Tuning a minibinder against a pentatricopeptide repeat protein

We start with a 91-residue minibinder built from four helices, and we cannot say how it sits, because the modelling finds no dependable placement for it on the target. That target is a pentatricopeptide repeat-containing protein from Pentapetalae, possibly just one domain of it. Every structure and binding effect here is computed, and none is measured in a laboratory.

The target sequence: MVYVVSLNYMRLSGCQLAKWMLGKGQGTTMGTYDTLLLAFDVDKRVDEAESLWNMILHTHTRSISKRLFSRMISLYDHHNMPEKMIEVFADMEELGVRPDEDTVRRIASAFKKLRQEEKQKLVLRRYMSKWKFVHFQDERVRMRRYLSEDEDSIN

The starting binder: NNASESEFEEYLEDFYDALKIIARHRPEFVDLFREFKEIYDNGDLDPEELRKVAERVIKRVRKRLKKTSDKNERAVLKYLKREAREILDSL

Predicted starting complex, target first:
């Protein structure tokens, strides 16, 4: 699919290609969008991915899958566009879609690249934790630890 | 924001659990645990009463930290202090 799409339909815009593939009855709408966004990522067709993404947001607002949010954030990460990653993440949060661990780590890295360390710490705290157990007086005490913090930052 | 409310409830639960265990073994924390337990079990979660208890816990933790070199006790005390701080920052 990706190779054939790249060779035979290189002149089609991202939205035109999406409509063509959906018109041919290819699987679910969200699955088709995911496949196309991955193809654009691999082929470095970032502007076309953005156009498709904006269409998806406008058309499907409340039914966008977590997978598509993760796909777009990963795409922008691969192409070193941290500000765009954060924009997609803001939409994800506004719509109440909980990010997976990989997405949280990518967003934390994007905040770091933009020198926004306070926001980096907040996103890791909000979505990421590990449990550490400490033995105290024959009791096991459960403590939350955040992945970006060193041992001495448990305060 | 439901995620923000969930974080606050997690801080309260973590604080409760740590303070309960410390109070079980360190008498100077028993009054603070009883006071917090009353606020927490009542469900009213009065912000001013929470603030007073959390601040007093931080102060008492600092005093206890000066008296102990035990690695595990220090870890639990620092954790209790952090959870108290998170409650204060959320009020």
């Amino acid at each position: 699919m990706v190779y054939v799409v790249s060779l035979n339909y290189m002149r089609l815009s991202g939205c035109q290609l999406a409509k063509w593939m959906l018109g041919k009855g290819q699987g679910t709408t969200m699955g088709t969008y995911d496949t196309l966004l991955l193809a654009f990522d691999v082929d470095k067709r970032v502007d076309e991915a953005e156009s498709l993404w904006n269409m998806i947001l406008h058309t499907h607002t409340r039914s966008i899958s977590k997978r598509l949010f993760s796909r777009m954030i990963s795409l922008y990460d691969h192409h070193n566009m941290p500000e765009k990653m954060i924009e997609v993440f803001a939409d994800m949060e506004e719509l109440g879609v909980r990010p997976d661990e990989d997405t949280v780590r990518r967003i934390a890295s994007a905040f770091k690249k933009l020198r926004q360390e306070e926001k980096q710490k907040l996103v890791l705290r909000r979505y990421m934790s590990k449990w550490k157990f400490v033995h105290f007086q024959d009791e096991r005490v459960r403590m939350r630890r955040y992945l970006s913090e060193d041992e001495d930052s448990i305060n | 924001n439901n995620a923000s409310e969930s974080e606050f409830e997690e801080y309260l639960e973590d604080f409760y659990d740590a303070l309960k265990i410390i109070a079980r073994h360190r008498p100077e924390f028993v009054d603070l645990f009883r006071e917090f337990k009353e606020i927490y079990d009542n469900g009213d979660l009065d912000p001013e009463e929470l603030r007073k208890v959390a601040e007093r816990v931080i102060k008492r933790v600092r005093k206890r930290l000066k008296k102990t070199s035990d690695k595990n006790e220090r870890a639990v005390l620092k954790y209790l202090k952090r959870e108290a701080r998170e409650i204060l920052d959320s009020l």

Mutations are always in the binder. We compare each variant with the running best, which at first is the starting design.

We begin with S6N in the first helix, S69K in a loop and R85K in the fourth helix, and the variant ranks about the same. One hydroxyl becomes an amide, another becomes a positive charge, and position 85 keeps its charge. Neither version has a reliable placement, so we have no contacts to compare.

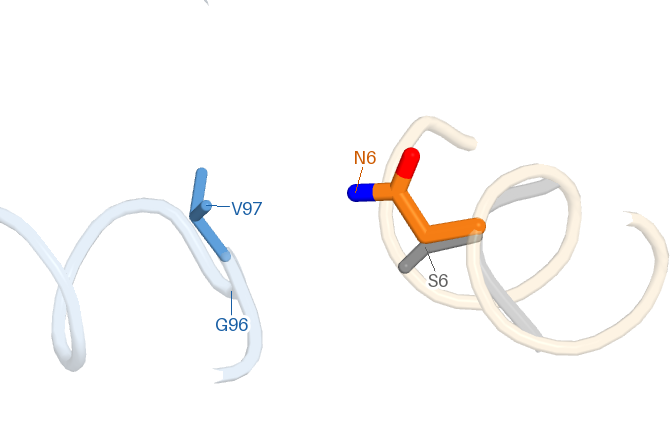
S6N near target Gly96 and Val97, with the old binder laid onto the new pose; in close-ups the old side chain is gray, the new one orange and the target's residues blue. Only one of the repeated predictions is pictured each time, with dashes for its possible hydrogen bonds; some don't hold up in repeat predictions, and the text doesn't count them.

Next come I21V, Y79N and R85K, which rank level with the start. The mutations trim a hydrophobic side chain in the first helix and replace an aromatic ring in the fourth with a small amide. The binder's position stays uncertain.

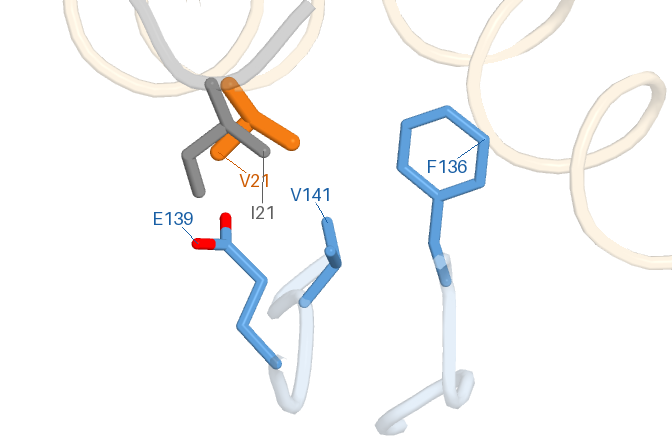
I21V beside target Phe136, Glu139 and Val141, with the old binder laid onto the new pose.

Combining N2K, Y79N and E86L leaves the ranking essentially unchanged. The loop at the binder's beginning gains a positive charge, while the fourth helix loses a ring and an acid. No clear interface emerges.

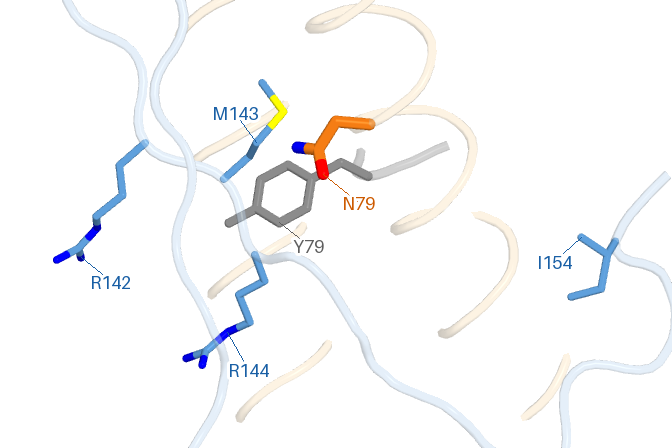
Y79N with target Arg142, Met143, Arg144 and Ile154.

With A3R, I21R and R26Q, the variant ranks neither higher nor lower. Putting arginine at position 21 is a drastic change, from a compact hydrophobic group to a long charged one. But without a settled complex, we cannot tell what it faces.

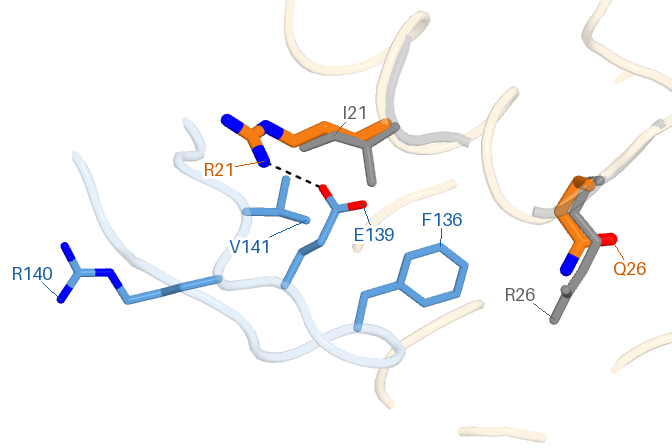
I21R and R26Q near target Phe136, Glu139, Arg140 and Val141, with the old binder laid onto the new pose.

V76I and R85K together rank about where the start does. Both are conservative changes in the fourth helix, with isoleucine adding one carbon to valine. The model remains unsure where the binder belongs.

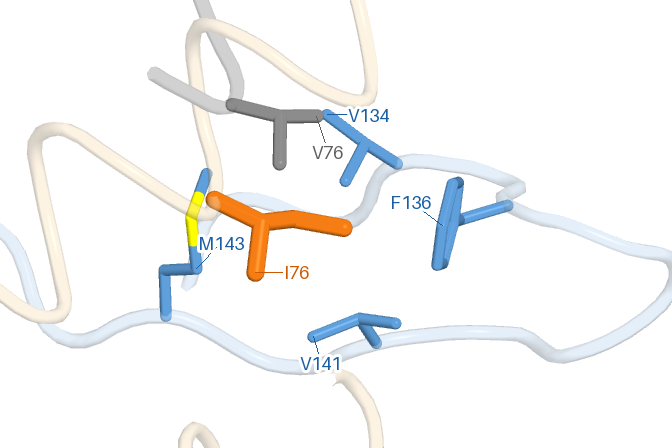
V76I among target Val134, Phe136, Val141 and Met143.

Now take R24Q and A75K, which make no real difference to the rank. In effect, a positive charge moves from the first helix to the fourth, and we still have no trustworthy contacts to read.

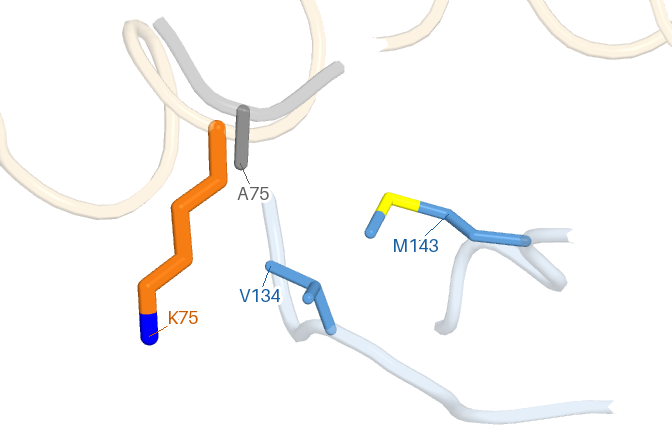
A75K near target Val134 and Met143.

The variant with E7T, R26V and E86H ranks on a par with the start. It gives up two acids and an arginine for largely uncharged side chains, without finding a definite site.

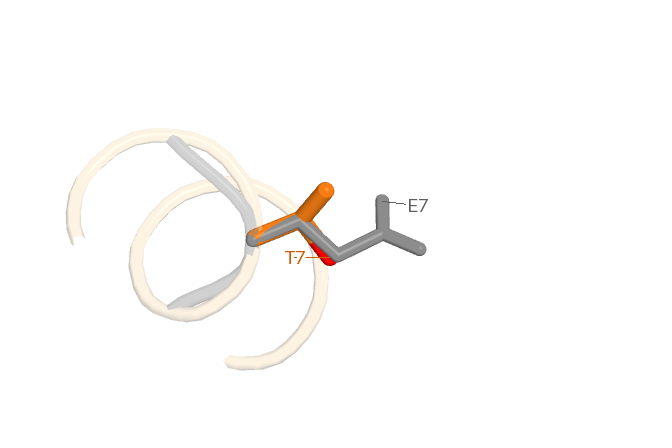
E7T, with the old binder laid onto the new pose and no target residue close enough to be drawn.

For I22V and R24L, the ranking stays put. These first-helix mutations shrink one hydrophobic side chain and introduce another in place of a charge. The placement remains unresolved.

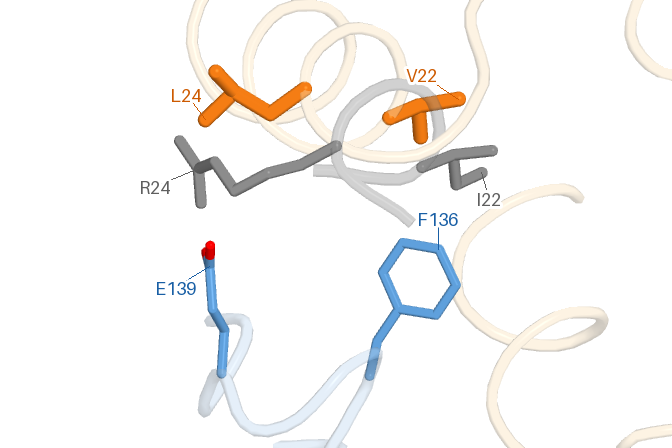
R24L and I22V near target Phe136 and Glu139.

E7R and R26E reverse two charges in opposite directions, and the result ranks much as before. The binder's net charge is preserved, and the new pattern yields no convincing complex.

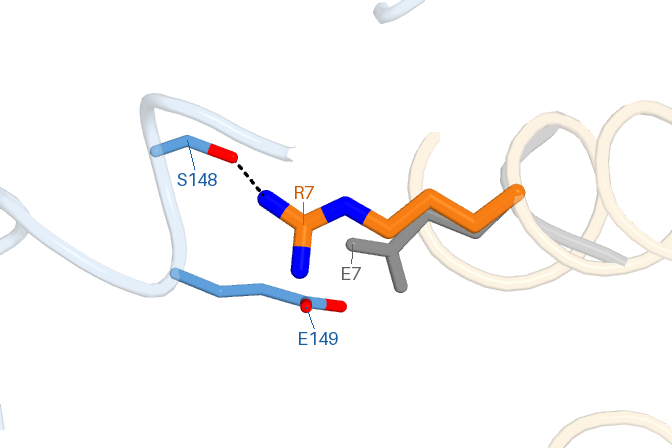
E7R near target Ser148 and Glu149, with the old binder laid onto the new pose.

Then we have N72I and E73V, which rank no better and no worse. They create a hydrophobic patch on the fourth helix. Such a patch can help if it meets a complementary surface, but the model does not commit to one.

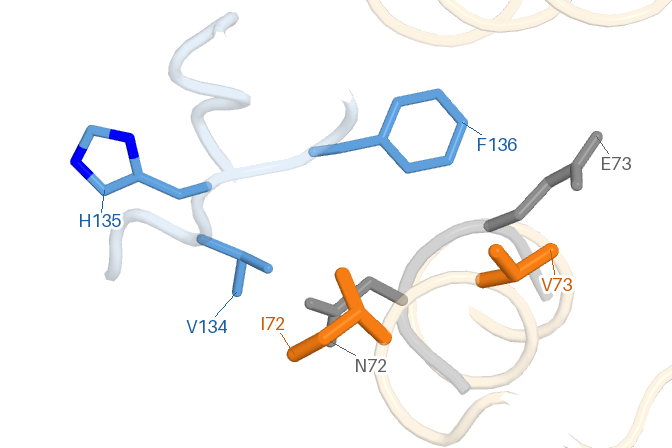
N72I and E73V alongside target Val134, His135 and Phe136.

Y79N and E86L, this time without N2K, also rank about the same, with the placement still in doubt. We should be careful with ties like these. When the parent has no defined interface, an unchanged rank says little about whether a residue would matter in a formed complex.

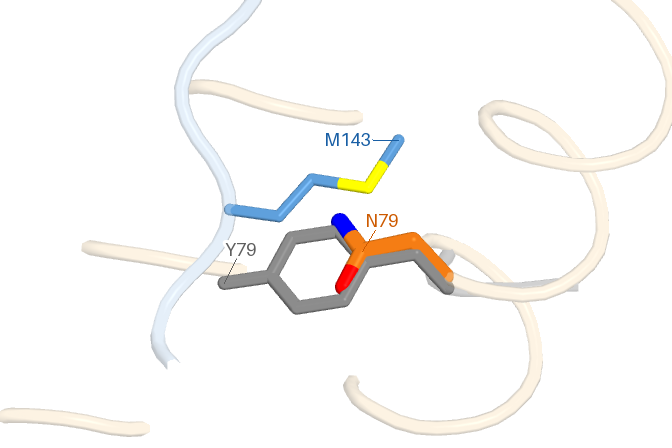
Y79N near target Met143, with the old binder laid onto the new pose.

The next variant pairs E10D with R85K, and it ranks far better. We now have a well-defined complex. Binder Asp10, in the first helix, lies against target Arg98 and forms a salt bridge with it, while binder Lys85 makes no lasting contact with the target.

Aspartate has the same charge as glutamate on a side chain one carbon shorter. Perhaps that holds the acid at a better distance from the arginine, though we have no reliable view of Glu10 to compare. Since R85K has appeared before without a gain, E10D is the likelier cause, but it is never tested alone. This variant becomes the running best, and both mutations carry forward.

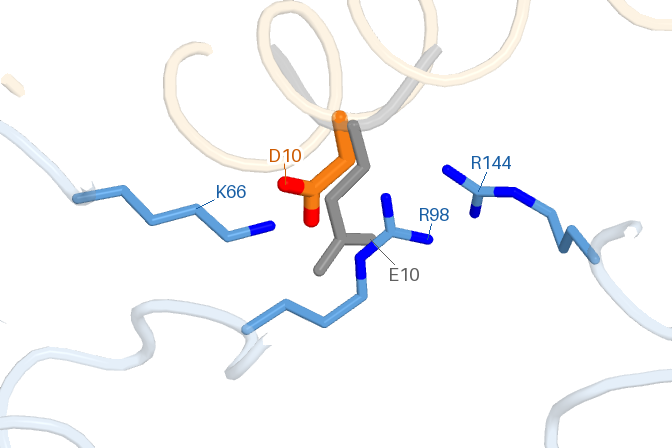
E10D with target Lys66, Arg98 and Arg144, with the old binder laid onto the new pose.

On that background we try D14N, I21T and V53I, and the variant ranks far worse. In the running best, binder Asp14 forms salt bridges with target Arg98 and Arg144, and binder Ile21 rests on target Phe136 and Val141. Binder Val53, in the third helix, has no persistent contact with the target.

Asparagine keeps roughly the shape of aspartate but loses the charge, and threonine puts a smaller, polar group against a hydrophobic surface. Either could explain why the complex is no longer well defined, and we cannot exclude an effect of Ile53 on the fold. We keep none of these mutations.

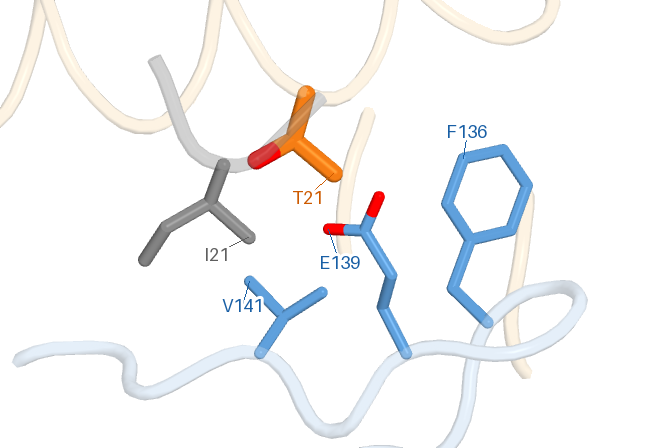
I21T next to target Phe136, Glu139 and Val141.

H25Y, R82L and E83Q together rank much lower than the running best. Before the change, binder His25, in the first helix, touches target Phe136 and Gln137 and hydrogen bonds to target Glu139. In the fourth helix, binder Arg82 leans on target Tyr146, while binder Glu83 hydrogen bonds to that tyrosine and forms a salt bridge with target Arg144.

Afterwards, the binder has no dependable placement. Tyrosine may be too long to reproduce the histidine's hydrogen bond, leucine has less reach than arginine, and glutamine cannot form a salt bridge. We cannot divide the blame among them, and the running best stays.

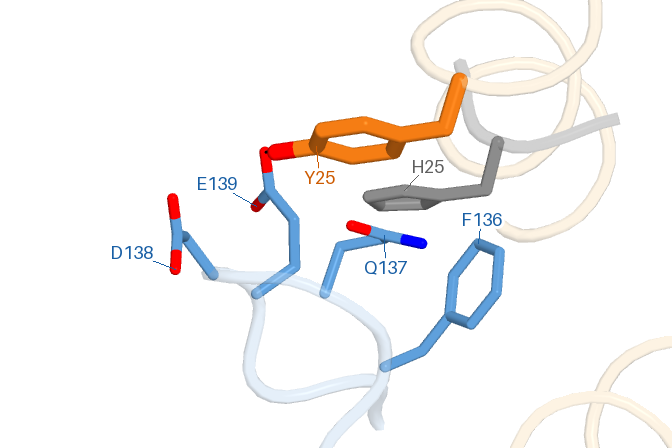
H25Y with target Phe136, Gln137, Asp138 and Glu139.

With R24H and H25V, the variant ranks far lower. Both original residues engage target Glu139: binder Arg24 through packing and a salt bridge, and binder His25 through its hydrogen bond. Histidine at 24 is shorter and mostly neutral, and valine at 25 has no side-chain group that can hydrogen bond. The likely reading is that the target's acid loses its partners, and the model can no longer place the binder with any certainty. Both variants that replace His25 fare badly, though each changes something else too. These mutations are dropped.

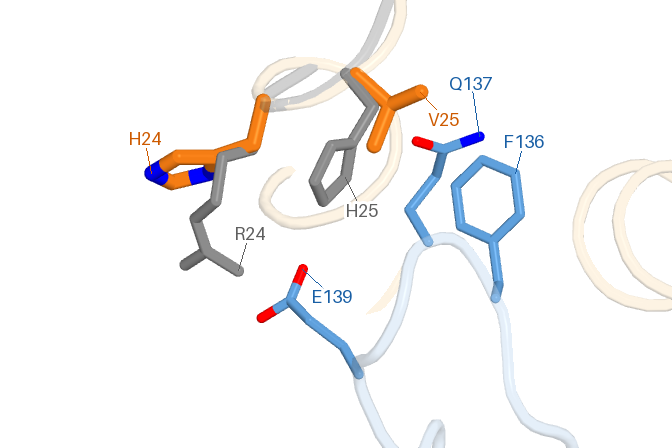
H25V and R24H near target Phe136, Gln137 and Glu139, with the variant laid onto the earlier design's pose.

Now consider E5K, G43M and V76I, which rank far higher than the running best. In the first helix, binder Glu5 has no steady partner on the target, whereas Lys5 hydrogen bonds to the backbone of target Ser63. The loop residue Gly43 likewise holds nothing, but Met43 nestles against target Met30, Gly31, Asp34 and Arg67, and its backbone hydrogen bonds to target Thr28. A long, flexible side chain is well suited to following this helical surface. In the fourth helix, Ile76 keeps the valine's contacts with target Phe136 and Val141 and also reaches target Val134.

Other contacts shift too. Binder Glu9 gains a hydrogen bond to target Ser65, the backbone of binder Tyr40 gains one to target Arg67, and binder Ile21 trades target Phe136 for Glu139. Binder Asn72 stops packing against target His135, and binder Glu83 loses its salt bridge to target Arg144, which suggests that bridge is dispensable.

The broader interface plausibly explains the gain, but no single mutation can claim it. V76I brought no gain earlier, in a binder that had no settled site. All three carry forward in the new running best.

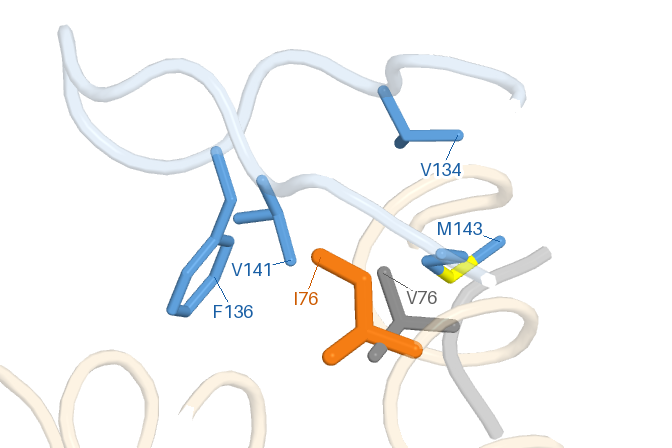
V76I against target Val134, Phe136, Val141 and Met143.

To that design we add N2K, S6N and N42S, and the variant ranks better. Binder Ser6 only grazes target Gly96, Val97 and Arg98, while the longer Asn6 hydrogen bonds to the backbone of target Leu95 and Gly96. Binder Asn2 lies against target Arg62 and hydrogen bonds to its backbone, and Lys2 gives that up without finding a stable partner. In the second helix, Asn42 brushes target Thr28 and Gly31, and Ser42 brushes only Thr28.

Meanwhile, binder Lys5 now packs against target Ser63 and hydrogen bonds to the backbone of target Ile64. The new bonds from positions 5 and 6 may outweigh the loss at position 2, although the mutations are not separated here. We keep all three.

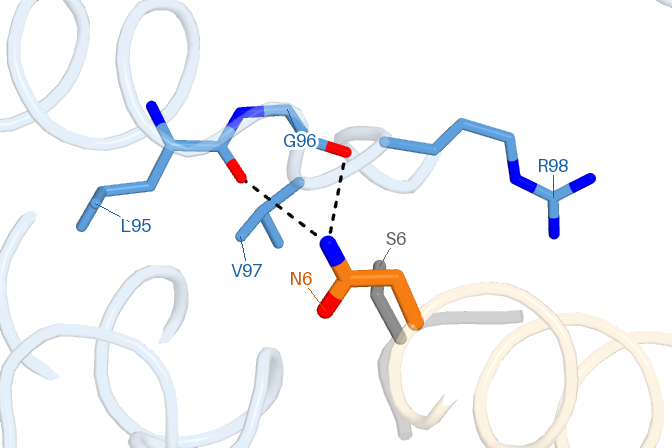
S6N beside target Leu95, Gly96, Val97 and Arg98.

That variant is the best overall. It carries N2K, E5K, S6N, E10D, N42S, G43M, V76I and R85K, ranks far better than the start, and has a confidently predicted interface.

The final binder: NKASKNEFEDYLEDFYDALKIIARHRPEFVDLFREFKEIYDSMDLDPEELRKVAERVIKRVRKRLKKTSDKNERAILKYLKREAKEILDSL

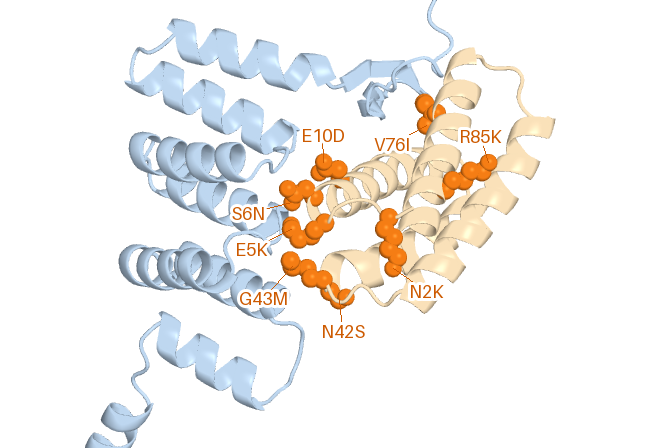
The whole final complex, with the target pale blue, the binder pale orange and the side chains that differ from the start as orange spheres.

So what does this target want? The predictions favor acids along the binder's first helix, facing a positively charged patch. Binder Asp10 and Glu13 pair with target Lys66 and Arg98, binder Asp14 with target Arg98 and Arg144, and binder Asp17 with target Arg142. Glu13 also lies near target Asp100, so extra negative charge there may be unwelcome. Earlier in that helix, the favored side chains are polar ones, Lys5, Asn6 and Glu9, that can reach the target's backbone.

On the target's strands, the predictions favor branched hydrophobic side chains. The binder's Ile21, Ile22 and Ile76 together cover target Val134, Phe136, Val141 and Met143. Beside them, binder Arg24 and His25 supply the positive charge and hydrogen bonding that suit target Glu139. Binder Tyr79 lays its ring along target Met143, Arg144 and Tyr146, and binder Arg82 and Glu83 also meet Tyr146. At position 43, a long hydrophobic side chain extends the interface onto the target's helices.

The changes to avoid, on these predictions, are neutralizing Asp14 while making position 21 polar, removing the partners of target Glu139, and replacing His25 along with Arg82 and Glu83. Each warning comes from mutations made together, so it applies most firmly to the combination.